The target was a SWIM-type domain-containing protein from Desulfobacterales.

Target sequence: MTLSDNPFKELTWVDLMLWTNKRTVAAGKTFFQTKKVRQLAMTRTGGILAWVDAEEPFATRVEYNEGDLIAECTCQPLGNACIHAIAVIIEYIAHLKKQLDVPVAPPNDERFYLL

Starting binder sequence: QRRLSRRERRLLRRLFRIFEQYEERGPSYRAALYAVLAVLRAEESLSDEDREYLIEKILDMVEMVMEEEEEQRRQQ

Backbone model:
Amino acid sequence: MTLSDNPFKELTWVDLMLWTNKRTVAAGKTFFQTKKVRQLAMTRTGGILAWVDAEEPFATRVEYNEGDLIAECTCQPLGNACIHAIAVIIEYIAHLKKQLDVPVAPPNDERFYLL
Amino acid sequence: QRRLSRRERRLLRRLFRIFEQYEERGPSYRAALYAVLAVLRAEESLSDEDREYLIEKILDMVEMVMEEEEEQRRQQ
Repeated sequence: MTLSDNPFKELTWVDLMLWTNKRTVAAGKTFFQTKKVRQLAMTRTGGILAWVDAEEPFATRVEYNEGDLIAECTCQPLGNACIHAIAVIIEYIAHLKKQLDVPVAPPNDERFYLL
Repeated sequence: QRRLSRRERRLLRRLFRIFEQYEERGPSYRAALYAVLAVLRAEESLSDEDREYLIEKILDMVEMVMEEEEEQRRQQ
């Protein structure tokens, strides 16, 4: 049935809660709501990439393969994910629901170097 | 933060689906929540520490979903 084979589109709050915890999900939601996510892009492997504006701009990448979310962020998180990764996921899902285009990042994107 | 094992994630996801089904049929989310918590409390394969963590986790999951549904109703 699926007209789109995008695994991010089916993520729920429960999925994010199981991946991290309530505090991280809530904080990431706040970053999304206050428009801290900028320059959202797709990676060539089907993941997502963005800047997240906090105490400094953090480069954040999230991949989702075979039911596993994997995040990288220049904030150097100690756990599975940081609040920035959650914010980027929520931003991308919001783009998908509004049918907004998300460009593919070129291979020389600075954020790939920083991660 | 304590990481959930694959088995624990499957259990919590299964319990949350049960919670949703009981909430839909039953008189209140509280009754559905008590049923799910009773299942966790009866699970003999869990250590006391793991049981407590999973109970706190399912409570957080239910709370987050209920808050999100309420927020969405107010916005639309």

All structures and binding outcomes described here came from computational prediction rather than measurement.

## Variant 1

Gln1→Ile, Asp60→Asn and Glu68→Gln were together predicted to be strongly deleterious relative to the starting design, the initial baseline. There, Gln1 lay against target Asn21, while on the binder's third helix Asp60 rested against target Lys22 and Glu68 met target Trp13 and formed a salt bridge with Lys29. The variant could not be placed reliably on the target. Removing negative charge near these lysines may have contributed, but no mutation was isolated.

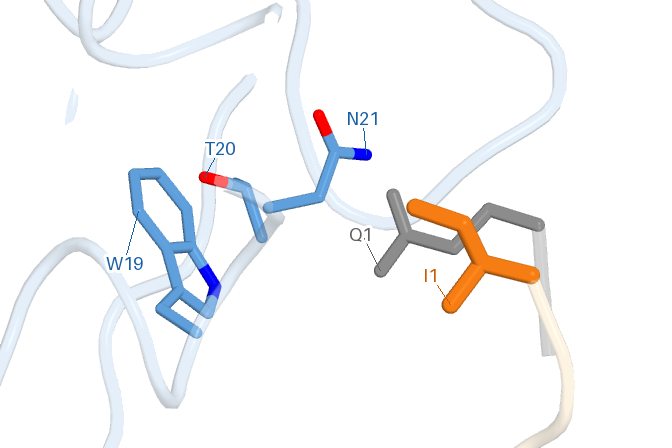
Gln1→Ile near target Trp19, Thr20 and Asn21, overlaid on the baseline pose, with the old side chain gray, the new one orange and target residues blue. Each close-up shows one of several predicted models, with close polar atoms joined by dashes; only those that persist from model to model count as bonds in the text.

## Variant 2

Arg3→Leu with Glu67→Asp came out behind in the prediction. Arg3, in the binder's N-terminal loop, had hydrogen-bonded to target Asn80, whereas Glu67 only grazed target Lys22. The variant's binding mode was uncertain. A leucine side chain cannot form hydrogen bonds, making position 3 the likelier source of the decline.

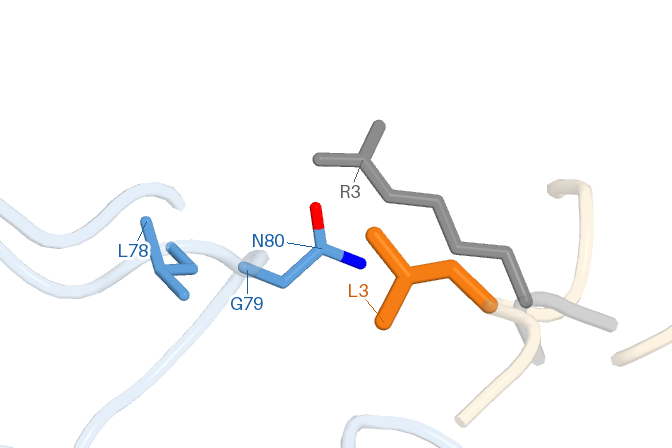
Arg3→Leu beside target Leu78, Gly79 and Asn80.

## Variant 3

The combination of Glu23→Leu, Met64→Tyr and Val65→Gly was predicted to boost binding. Met64, on the third helix, had contacted target Trp13, Met17 and Val25. Tyrosine kept these partners and also reached Lys22 and Ala26, suggesting that a broad aromatic ring covered this largely nonpolar patch better. Gly65 still brushed target Trp13 but no longer Val14, and position 23 remained outside the interface.

Elsewhere, binder Arg9 gained a salt bridge to target Asp68 and binder Phe16 reached Trp13, while binder Glu68 lost its packing against Trp13 and Glu71 its hydrogen bond to target Gln33. Tyr64 was the most plausible contributor, although it was not tested alone. All three mutations entered the baseline.

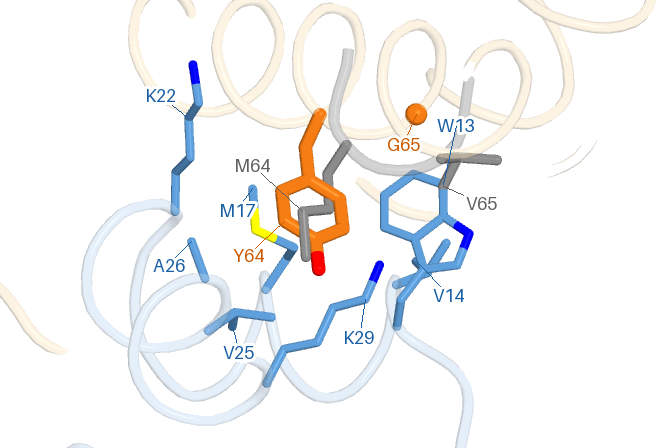
Met64→Tyr and Val65→Gly with target Trp13, Val14, Met17, Lys22, Val25, Ala26 and Lys29.

## Variant 4

Met61→Leu, Glu63→Gly and Gly65→Ser were predicted to diminish binding sharply. Leu61 preserved the methionine's contacts with target Met17 and Leu18 and added Val14, and Ser65 sat more closely against target Trp13. However, Gly63 gave up the salt bridge to target Lys22, and binder Glu71 lost its bridge to Lys29. The missing charge pairs, perhaps compounded by a helix-weakening glycine, appeared to outweigh the added packing.

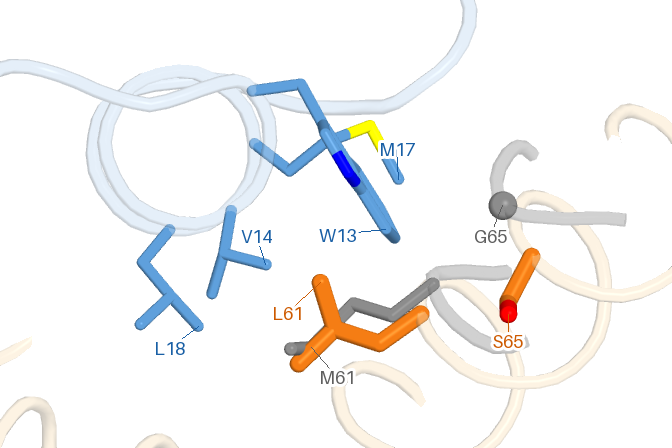
Met61→Leu and Gly65→Ser facing target Trp13, Val14, Met17 and Leu18.

## Variant 5

Arg13→Lys with Tyr64→Lys fell far behind the baseline in the prediction. Arg13, on the binder's first helix, had paired with target Asp15 and leaned on Leu18, while Tyr64 had covered the patch around target Met17 and Val25. No dependable complex emerged. Lys64 would bring positive charge onto a nonpolar surface beside target Lys22, a plausible mismatch, though the change at position 13 may also have mattered.

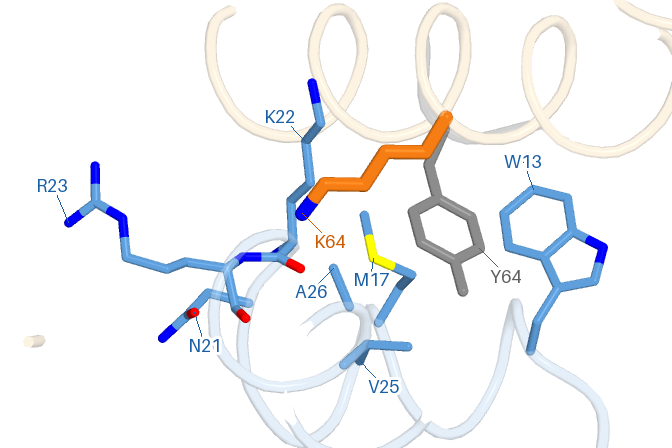
Tyr64→Lys, overlaid on the baseline pose, near target Trp13, Met17, Lys22, Val25 and Ala26.

## Variant 6

Arg6→Tyr and Glu63→Asn were jointly predicted to be highly deleterious. Arg6, on the first helix, had formed a salt bridge with target Asp68, whereas tyrosine made no lasting contact. Asn63 only skimmed target Lys22, with which glutamate had paired. The effects could not be separated, but as in variant 4, a steep decline accompanied the loss of charge at position 63.

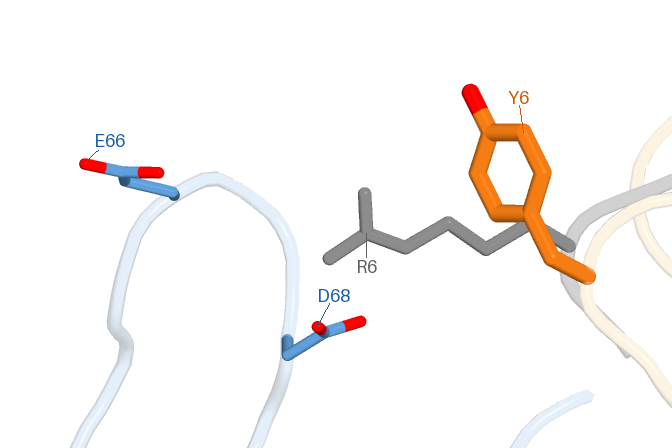
Arg6→Tyr near target Glu66 and Asp68.

## Variant 7

Arg9→Lys with Phe16→Ile, both on the first helix, was predicted to be beneficial. Lys9 stayed against target Leu18 but lacked the arginine's salt bridge to target Asp68. Ile16 retained the contact with target Trp13 and gave up Val14. Binder Glu71 regained its hydrogen bond to target Gln33, while binder Arg3 kept its hydrogen bond to Asn80 but no longer packed there. These changes, mostly losses, did not readily explain the gain. Both mutations were carried into the baseline.

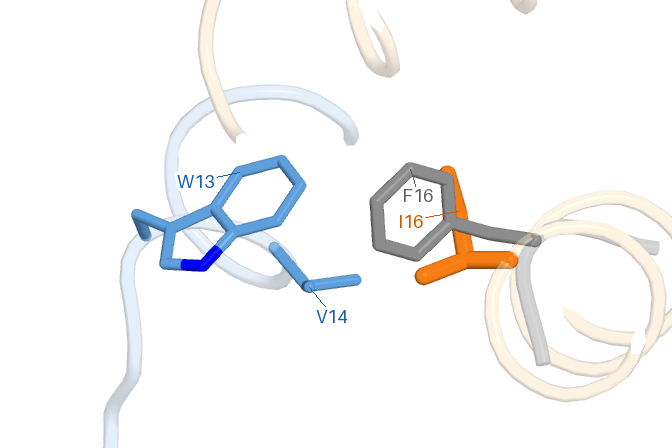
Phe16→Ile beside target Trp13 and Val14.

## Variant 8

Arg6→Asp, Asp60→Glu and Gln75→Arg were predicted to be neutral as a set. Whereas Asp60 had touched only target Lys22, the longer glutamate also reached Met17 and Asn21 and hydrogen-bonded to the Lys22 backbone. Arg75 came into glancing contact with target Gln33. Asp6 was detached from the target, but Arg6 had only brushed target Asp68 in this baseline, so there was probably little to lose. The baseline was kept.

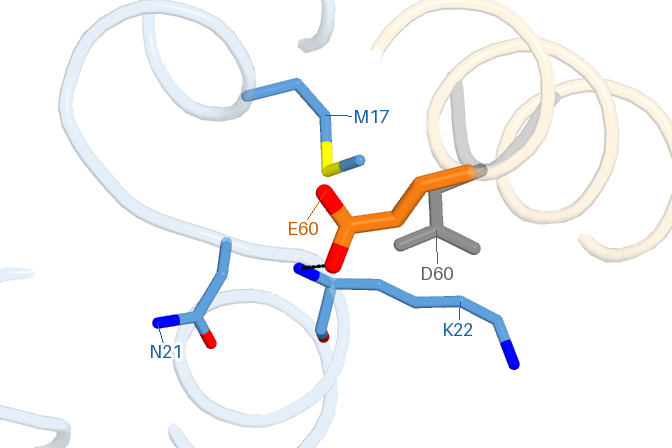
Asp60→Glu with target Met17, Asn21 and Lys22.

## Variant 9

Glu20→Gln with Glu67→Asp left predicted binding essentially unchanged. Either residue at position 20, on the first helix, made only marginal contact with target Trp13, and neither acid at position 67 engaged the target consistently. Tolerance of Asp67 here also pointed toward Arg3→Leu as the cause in variant 2, although the baselines differed.

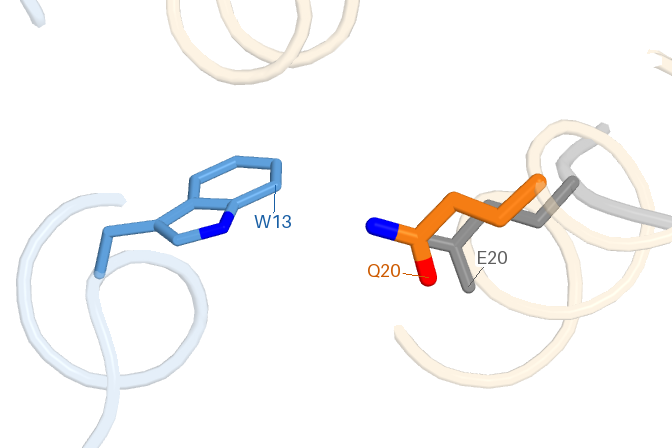
Glu20→Gln near target Trp13.

## Variant 10

Glu67→Asp and Glu68→Leu came out level with the baseline in the prediction. Binder Glu68, again resting against target Trp13 in this baseline, also paired with Lys29. Leucine kept the tryptophan contact without the salt bridge, and Asp67 stayed clear of the target. That bridge therefore seemed dispensable, possibly because binder Glu71 also paired with Lys29.

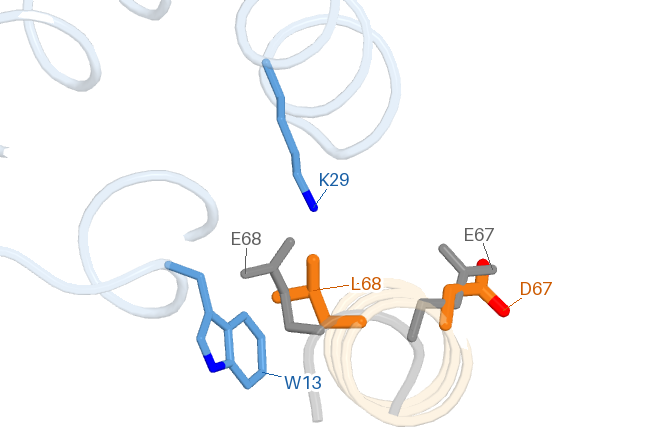
Glu68→Leu and Glu67→Asp with target Trp13 and Lys29.

## Variant 11

Ala32→Ile with Asp60→Glu was predicted to diminish binding substantially. Glu60 made the same extended contacts as in variant 8, while binder Lys9 lost touch with target Leu18. Position 32, on the second helix, had no persistent target contact before or after. Because Glu60 had been tolerated earlier, the bulkier isoleucine may have disturbed the binder's own helix packing, though the interface contacts could not establish this.

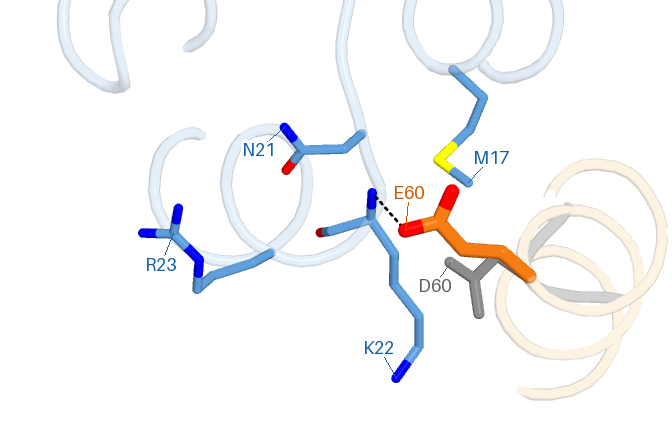
Asp60→Glu beside target Met17, Asn21, Lys22 and Arg23.

## Variant 12

The predicted effect of Arg6→Asp, Arg7→Leu and Glu68→Leu was neutral. Asp6 dropped the faint contact with target Asp68, and position 7 remained away from the target. Leu68 lay against target Trp13 and Lys29, replacing the salt bridge with nonpolar contact. Binder Lys9 again lost target Leu18, suggesting that this loss alone did not account for variant 11.

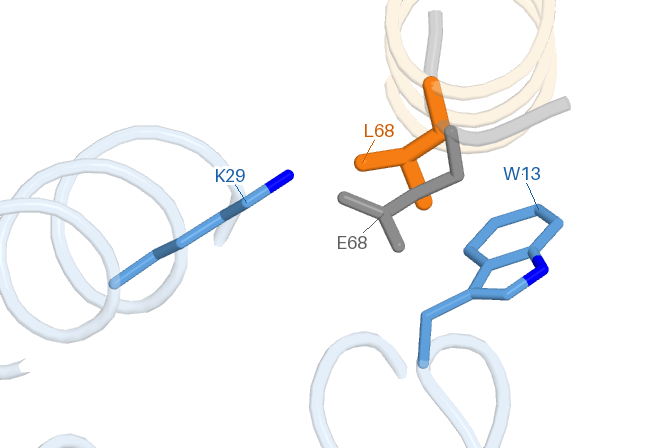
Glu68→Leu against target Trp13 and Lys29.

## Variant 13

Gln1→Met, Lys57→Asp and Glu63→Thr came out far behind in the prediction. In the baseline, Gln1 hydrogen-bonded to target Asn21, Lys57 on the third helix hydrogen-bonded to the backbone of target Met17 and Thr20, and Glu63 paired with target Lys22. The variant's position on the target was unresolved. Lysine can donate hydrogen bonds to the carbonyls exposed at a helix end, which aspartate would tend to repel, but any of the mutations could have contributed.

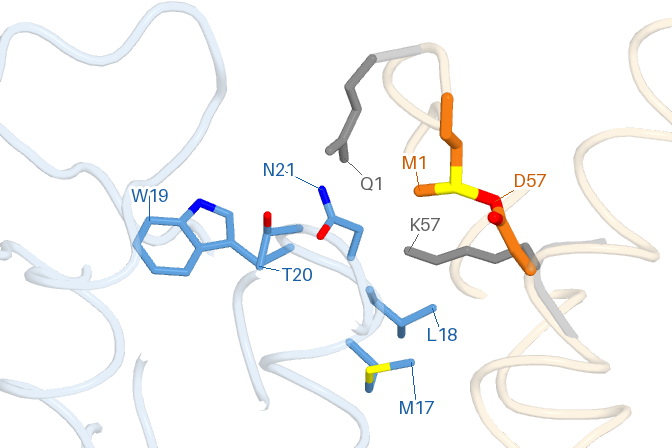
Gln1→Met and Lys57→Asp, overlaid on the baseline pose, near target Met17, Leu18, Trp19, Thr20 and Asn21.

## Variant 14

Lys9→Ser with Arg13→Lys was predicted to be deleterious. The short serine scarcely reached target Leu18. Lys13 maintained the salt bridge to target Asp15 but lost the arginine's contact with Leu18. Since both mutations uncovered the same leucine, these long side chains probably supplied useful packing in addition to charge.

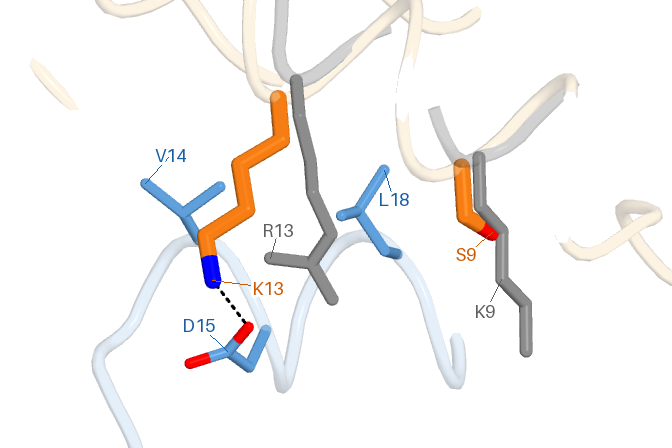
Arg13→Lys and Lys9→Ser with target Val14, Asp15 and Leu18.

## Variant 15

Asp60→Glu with Gln75→Arg made no appreciable difference to predicted binding. Glu60 again extended beyond target Lys22 to Met17 and Asn21 and bonded to the Lys22 backbone, while Arg75 grazed target Gln33. The similarity to variant 8 indicated that Arg6→Asp had not been masking a benefit there.

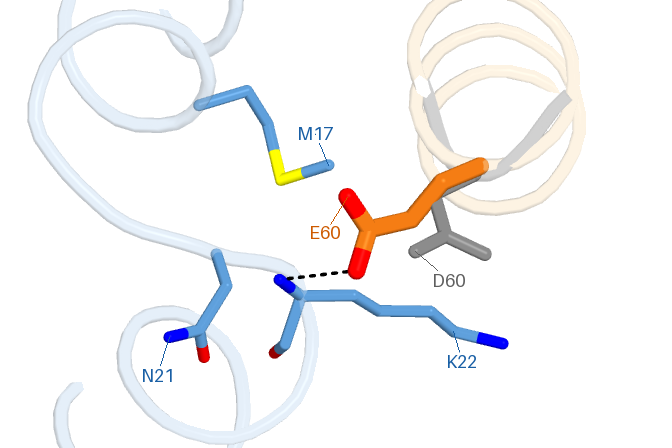
Asp60→Glu near target Met17, Asn21 and Lys22.

## Variant 16

Ala38→Met and Asp60→Glu were together predicted to be neutral. Position 38, on the second helix, lay outside the interface with either residue, and Glu60 reproduced its wider contacts without an evident gain. This further implicated Ala32→Ile in the decline of variant 11.

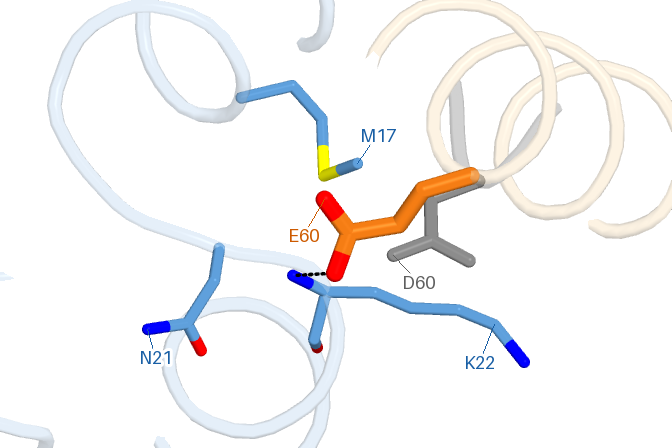
Asp60→Glu alongside target Met17, Asn21 and Lys22.

## Final design and target preferences

Variant 7 was the best design overall, carrying Arg9→Lys, Phe16→Ile, Glu23→Leu, Met64→Tyr and Val65→Gly. It came out far ahead of the starting design in the prediction, with a confidently modelled interface.

Final binder sequence: QRRLSRREKRLLRRLIRIFEQYLERGPSYRAALYAVLAVLRAEESLSDEDREYLIEKILDMVEYGMEEEEEQRRQQ

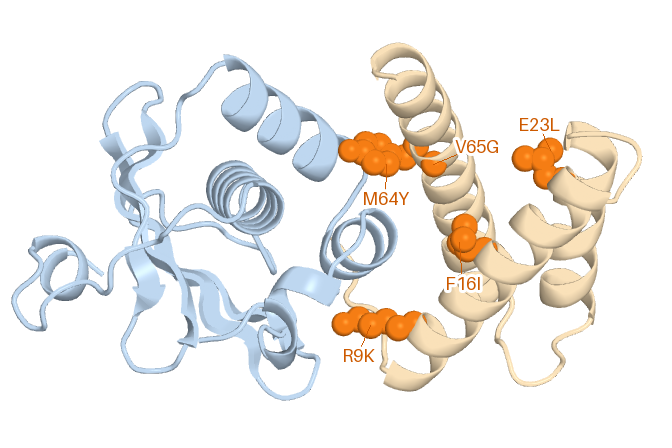
The final complex, with the target pale blue, the binder pale orange and side chains that differ from the start shown as orange spheres.

The predictions favored nonpolar coverage of the target's helical surface, bordered by complementary polar groups. The best design placed an aromatic ring at binder position 64 over target Trp13, Met17, Val25 and Ala26, with Met61 against Met17 and Leu18, and Ile16 against Trp13. Target Leu18 was further covered by binder Leu4 and Leu12 and by long side chains at positions 9 and 13, with Arg13 also pairing with Asp15.

Around this core, the predictions favored an acid at position 63 for target Lys22 and retention of Glu71 opposite Lys29 and Gln33. They also favored keeping hydrogen-bonding side chains at positions 1, 3 and 57, for target Asn21, Asn80 and the backbone of Met17 and Thr20, respectively. Position 60 accepted either acid and position 68 accepted leucine. Although mutations were always tested in combination, the predictions argued against removing the charge at 63, placing lysine at 64 or aspartate at 57, shortening residues 9 and 13 together, and adding bulk at 32.